How can a small protein grip a surface where oily side chains lie among charged and polar ones? That is the problem posed by this site on a TIR domain-containing protein from Ciona intestinalis. All structures and binding effects here are computed, not measured.

Target: NLQVEMNESQHVMISYQWDVQPMMLQVRNKLKENKFKVWIDVDRVEGSILSAMADAVENASVVVVAMSEKYKNSNPCRTEAEYAYKLQKPIVPLLLDESYKPDGWLGALVGMQMYFNFSDASLFEANCPKMIKTISSKVYKQPEKN

Starting binder, 74 residues: MRRTPERRLDDDEWVVFRRSLRSARAGNQTILAGQARYLAAEGLLEYLEALLRAAEELARTGRADERRVRAVFQ

Here is the predicted structure of the unmutated complex.
């Protein structure tokens, strides 16, 4: 029941660099179709207000990280991702550009985790169900004990 | 071809739609292409047509009126 309570009071957070907002709304819609509550801040140009970002990360059951060179070079994105990592939040990395290889702080943060390649529409369709399955397993796998 | 009335953009979708037009003016083809793909995938074809028309007008005249695009769906 803790897993159910987290799901009801928690959300899947989408952390992304704003150039890819339209694709991230597709991700939001797919998650909502699968009954996940989603947090996504579409109003930002320079990142969310710090307190709103902190609350979103703290209440996240999973943080989806939309990786790209622009994400890696964005200080607001780095702040979000590093806070999620500090709080040991499950991270689900999406690869938005097939040629991008995670490096630096982002490479270290995502580590050896499986990436979901969303670099074009057909890959999005093929990999979205796999992403949903992974998110489900991270949200429902076992009760969180703190 | 006639369709049932499309759903309206929600508030988040509208923010992104409006930004896509402004970003295209600044030369960001990535967000414009992504927005067109999004609208097509969601079956929001009247919005897609409005987006493409506005982008075409922008290319021809150097300006597009976001209010005109929004008014199509008011």
């Amino acid at each position: 029941n803790l897993q159910v309570e987290m799901n009801e009071s928690q959300h899947v957070m989408i952390s992304y660099q704003w150039d890819v907002q339209p694709m991230m709304l597709q991700v939001r819609n797919k998650l909502k179709e699968n009954k996940f509550k989603v947090w996504i801040d579409v109003d930002r140009v320079e990142g969310s207000i710090l307190s709103a970002m902190a609350d979103a990360v703290e209440n996240a059951s999973v943080v989806v990280v939309a990786m790209s060179e622009k994400y890696k070079n964005s200080n607001p994105c780095r702040t979000e991702a590093e806070y999620a990592y500090k709080l040991q939040k499950p991270i689900v990395p999406l690869l938005l550009d097939e040629s991008y290889k995670p490096d630096g702080w982002l490479g270290a943060l995502v580590g050896m985790q499986m990436y979901f390649n969303f670099s074009d529409a057909s890959l999005f369709e093929a990999n979205c169900p796999k992403m949903i399955k992974t998110i489900s397993s991270k949200v429902y796998k076992q009760p969180e004990k703190n | 071809m006639r369709r049932t009335p499309e759903r309206r953009l929600d508030d988040d979708e509208w923010v992104v739609f409006r930004r896509s037009l402004r970003s295209a003016r600044a030369g960001n083809q990535t967000i414009l292409a992504g927005q067109a793909r999004y609208l097509a995938a969601e079956g929001l074809l009247e919005y897609l047509e409005a987006l493409l028309r506005a982008a075409e007008e922008l290319a021809r005249t150097g300006r597009a009126d976001e209010r005109r695009v929004r008014a199509v769906f008011q």

Each variant is built on the current lead, initially this binder, and compared with it.

Problem: In binder helix 2, Q35 grazes target P22. Would binding be better or worse after Q35→F?

Solution: Better, by prediction, so this becomes the current lead. Phenylalanine packs against P22, plausibly suiting its nonpolar ring. Binder T30 gains contact with target D19, while binder V16 loses target V42 and binder E42 loses its hydrogen bond to target N29.

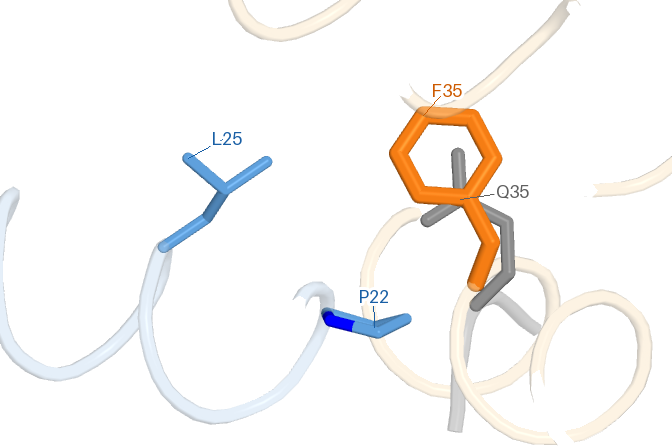
Q35→F beside target P22 and L25, with the old side chain gray, the new orange and target residues blue. Here and below, any dashes link polar atoms that lie close in one sampled model; the description keeps to bonds found in a majority of the models.

Problem: In binder helix 1, E13 forms a salt bridge with target R28 and V15 touches target V42; F35 meets target P22. Is E13→D + V15→T + F35→L an improvement or a liability?

Solution: A large predicted liability. No reliable bound arrangement emerges. A shorter acid or the missing ring could be responsible.

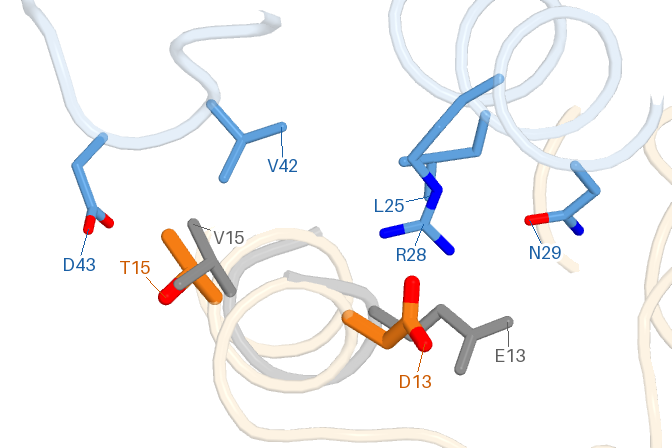
E13→D + V15→T, overlaid on the earlier pose, near target L25, R28 and V42.

Problem: Binder loop residue N28 brushes target D19. Y38, in helix 2, lies against target P22, L25 and Q26 and hydrogen-bonds to N29. Would skipping N28→D + Y38→F mean missing a better binder?

Solution: Yes, binding is predicted to improve, and both replacements enter the current lead. F38 keeps the packing, while binder E13 and E42 take over hydrogen bonding to target N29, suggesting the hydroxyl is dispensable. Binder I31 loses target D19. Binder D28 sits near that same acid, normally an unfavorable pairing, and neither replacement can be credited alone.

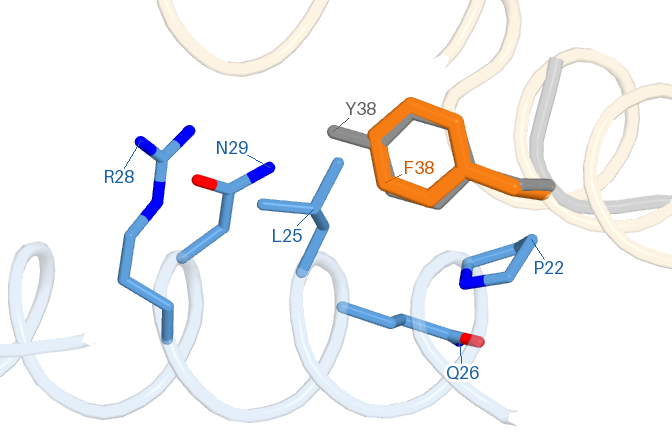
Y38→F near target P22, L25, Q26 and N29.

Problem: The binder's terminal M1 has no lasting target contact. Would M1→Q strengthen or weaken binding?

Solution: Neither; predicted binding is similar, and the current lead stays. Glutamine also makes no stable contact.

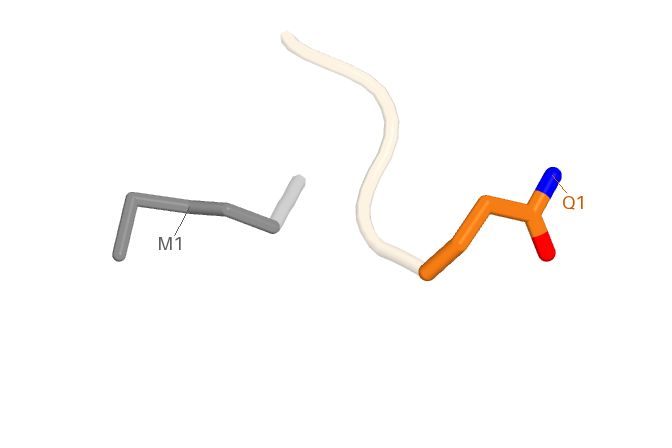
M1→Q, with the old binder overlaid on the new pose and no target residue nearby.

Problem: Binder loop residue R7 skims target N29. R19, in helix 1, rests on target W18 and hydrogen-bonds to Q21 and the V42 backbone. Does R7→N + R19→Q help or hurt?

Solution: It hurts predicted binding. N7 makes no lasting contact, yet Q19 preserves arginine's interactions, and binder I31 gains target W18 and D19. The contacts do not explain the decline; losing positive charge near target acids might.

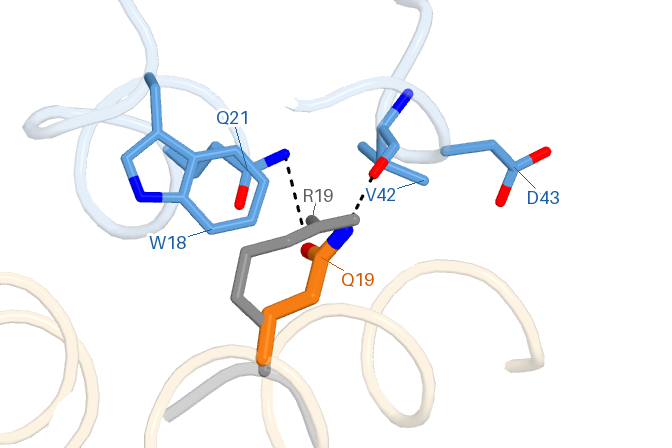
R19→Q near target W18, Q21 and V42.

Problem: Binder E13 touches target L25, pairs with R28 and hydrogen-bonds to N29. Binder I31, in helix 2, contacts target P22. Would omitting E13→K + I31→M forfeit a better binder?

Solution: No, predicted binding falls steeply, with no dependable pose. Lysine probably repels target R28, though methionine may contribute.

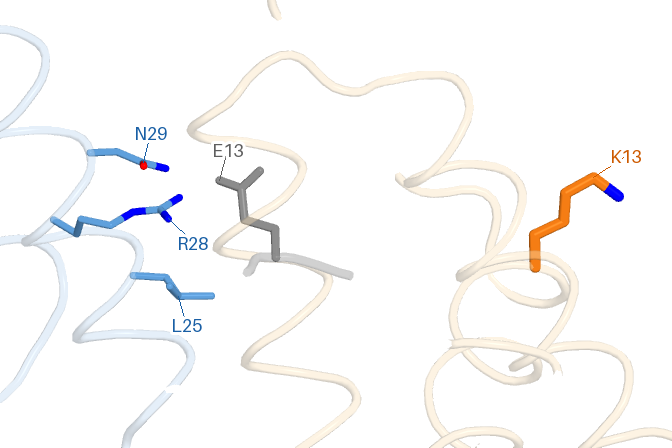
E13→K, overlaid on the earlier pose, near target L25, R28 and N29.

Problem: Binder R19 still engages target W18, Q21 and the V42 backbone. Would binding be better or worse after R19→F?

Solution: Far worse, as modelled. The ring contacts W18 but cannot supply the hydrogen bonds, and binder V16 and F38 lose target P22. This position apparently needs polar groups as well as bulk.

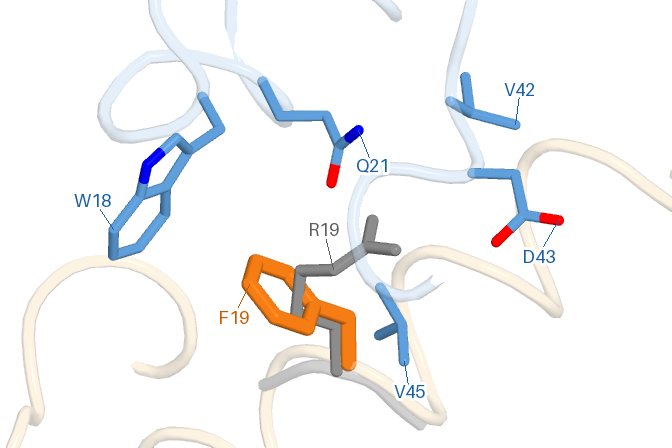
R19→F near target W18, Q21 and V42.

Problem: Binder D10, in a loop, and D12, in helix 1, form salt bridges with target R28. D12 also touches target V42, and binder I31 touches P22. Is D10→K + D12→Q + I31→V an asset or a liability?

Solution: A severe predicted liability, leaving the pose uncertain. Removing both acids and adding a positive charge near target R28 is the likely cause, although valine's effect is not isolated.

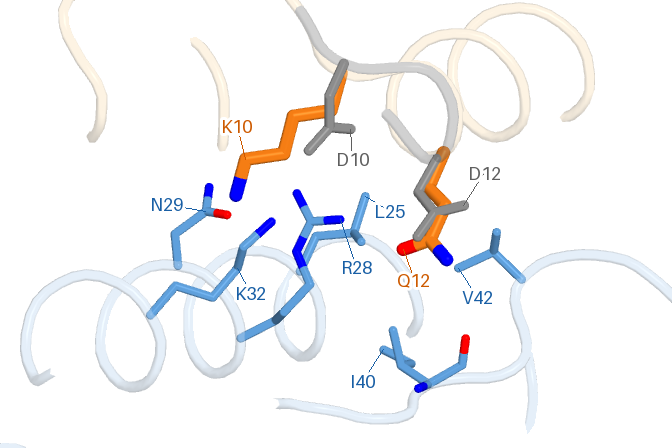
D10→K + D12→Q, overlaid on the earlier pose, near target R28, K32 and V42.

Problem: Binder D10 pairs with target R28, binder R18 in helix 1 has no stable partner, and G34 in helix 2 just reaches target P22. Would dropping D10→W + R18→H + G34→M mean overlooking an improvement?

Solution: No, computed binding is much poorer, without a credible pose. Tryptophan cannot form the salt bridge, and methionine may crowd a space that glycine leaves open.

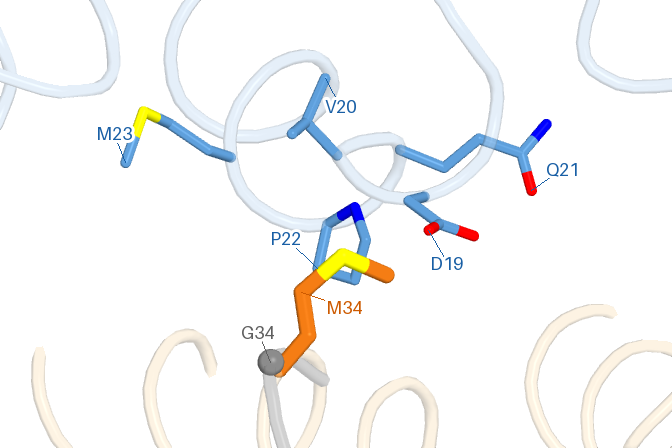
G34→M, overlaid on the earlier pose, near target Q21, P22 and M23.

Problem: Binder E42, in helix 2, hydrogen-bonds to target N29. Would E42→L make binding stronger or weaker?

Solution: Much weaker, by prediction. Leucine finds no lasting contact, although binder I31 regains target D19. A polar partner for N29 seems valuable, but the Q35→F variant improved while losing this bond, so glutamate's charge may matter too.

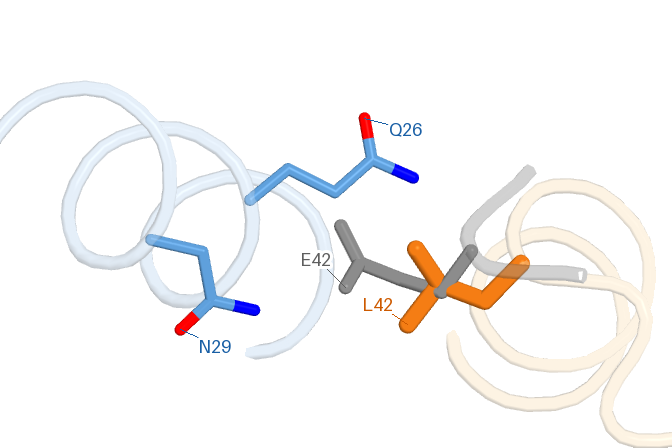
E42→L near target Q26 and N29.

Problem: Binder D10 and D12 pair with target R28, while V16 in helix 1 nestles against target Q21, P22 and L25. Does D10→S + D12→S + V16→Q help or hinder?

Solution: It greatly hinders predicted binding, and no trustworthy pose appears. Serines cannot balance arginine's charge, and glutamine probably suits the oily patch poorly.

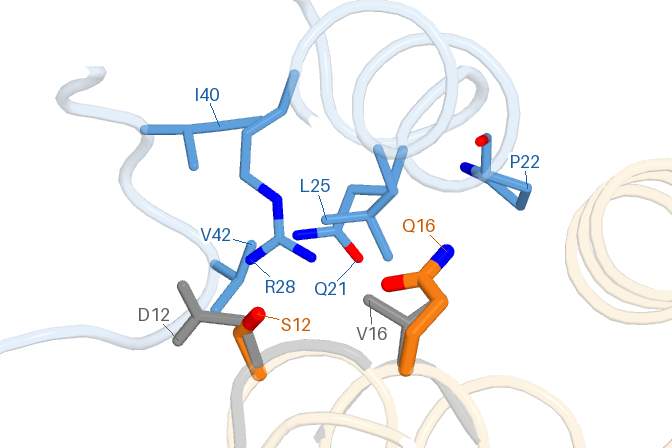
D12→S + V16→Q, overlaid on the earlier pose, near target P22, L25 and R28.

Problem: Binder F35 lies on target P22; M1 and helix 4's V72 have no stable target contacts. Would skipping M1→Q + F35→Y + V72→R mean missing a better binder?

Solution: Yes, predicted binding improves, and all three enter the current lead. Y35 keeps the P22 contact, while Q1 and R72 remain unengaged. M1→Q alone was neutral, which points toward the other replacements, but the contacts do not explain the gain.

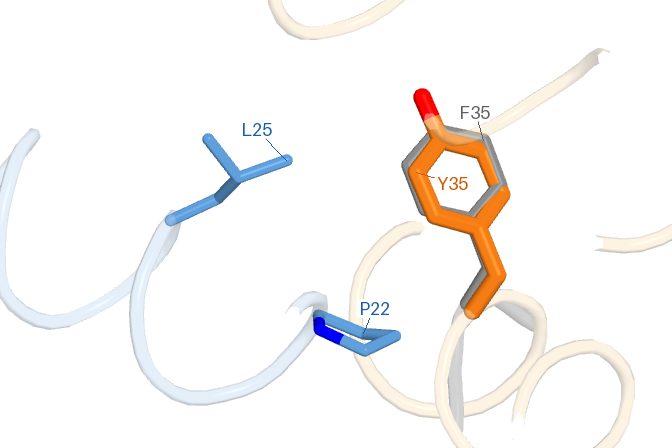
F35→Y beside target P22 and L25.

Problem: Neither binder L52, in helix 3, nor loop residue A64 holds a target contact. Would binding be better or worse after L52→R + A64→V?

Solution: Neither; it is expected to be similar, so the current lead stands. Both new residues stay out of the interface, which likely explains why.

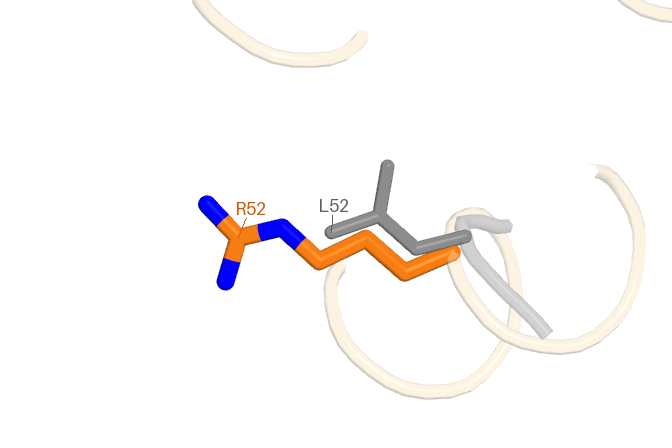
L52→R, with no target residue nearby.

Problem: Binder R7 grazes target N29, V16 contacts target Q21, P22, L25 and V42, and F38 covers target P22, L25 and Q26. Is R7→E + V16→E + F38→L an improvement or a liability?

Solution: A major predicted liability, with no convincing pose. Burying an acid at position 16 is probably costly, and leucine offers less surface than the ring, but their effects cannot be separated.

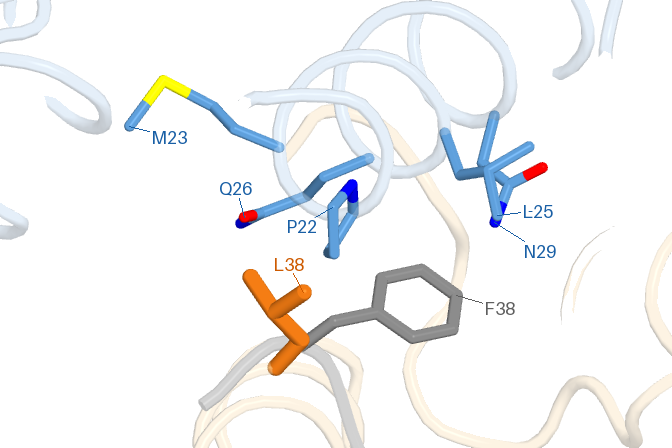
F38→L, overlaid on the earlier pose, near target P22, L25 and Q26.

Problem: Binder V15 touches target V42, while L45 in helix 3 has no lasting target contact. Would leaving out V15→T + L45→D forfeit a better binder?

Solution: No, predicted binding is about the same, and neither is kept. T15 retains the contact, and D45 stays unengaged.

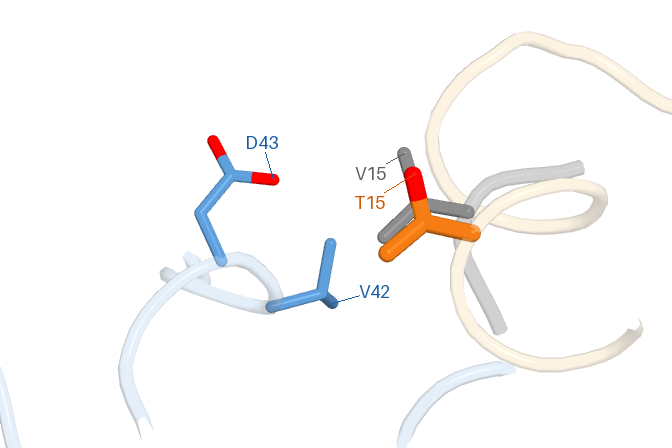
V15→T near target V42 and D43.

Problem: With binder V15 against target V42, would binding be better or worse after V15→T alone?

Solution: Neither, by prediction, so valine stays. Similarly shaped threonine preserves the packing. This suggests that E13→D, F35→L or both caused the earlier trio's decline.

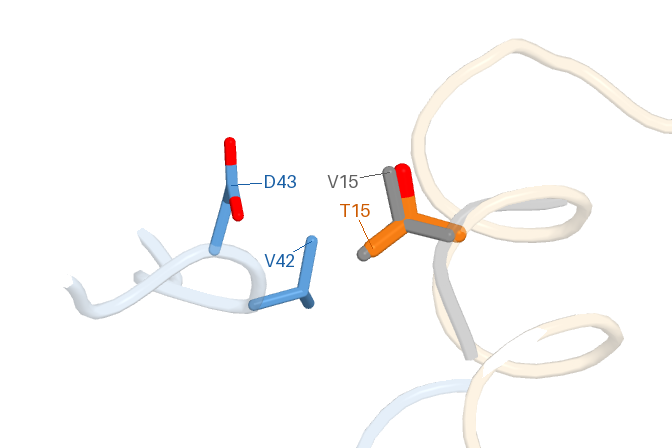
V15→T alone near target V42 and D43.

The best design carries M1→Q + N28→D + Q35→Y + Y38→F + V72→R. It has a confidently modelled interface and is predicted to bind far better than the start.

Final binder: QRRTPERRLDDDEWVVFRRSLRSARAGDQTILAGYARFLAAEGLLEYLEALLRAAEELARTGRADERRVRARFQ

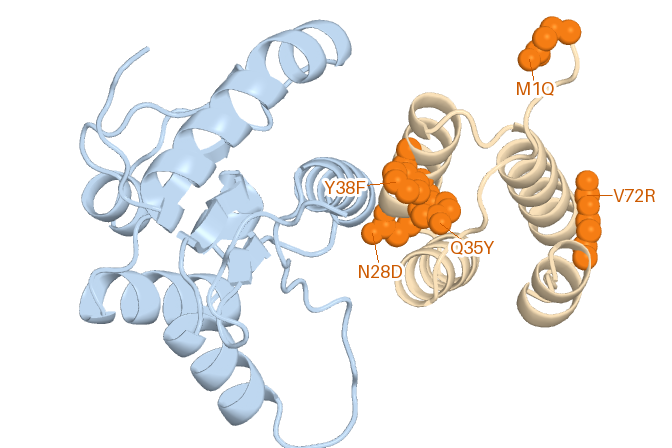
The final complex, target pale blue and binder pale orange, with changed side chains as orange spheres.

The predictions favor a nonpolar center with polar edges. Target P22 and L25 suit a compact hydrophobic residue at binder position 16 and an aromatic ring at 38, with an aromatic at 35 and isoleucine at 31 also covering P22. Target R28 suits acids at binder positions 10, 12 and 13, and target N29 suits glutamate at 42. Arginine at binder position 19 combines packing on target W18 with hydrogen bonds to Q21 and the V42 backbone, while position 15 accepts valine or threonine.

The predictions argue against nonpolar residues at binder positions 19 and 42. Less certainly, because the replacements came in groups, they also discourage removing or reversing the charges facing target R28, putting polar residues at binder position 16, trading the rings for leucine, and adding bulk at 34.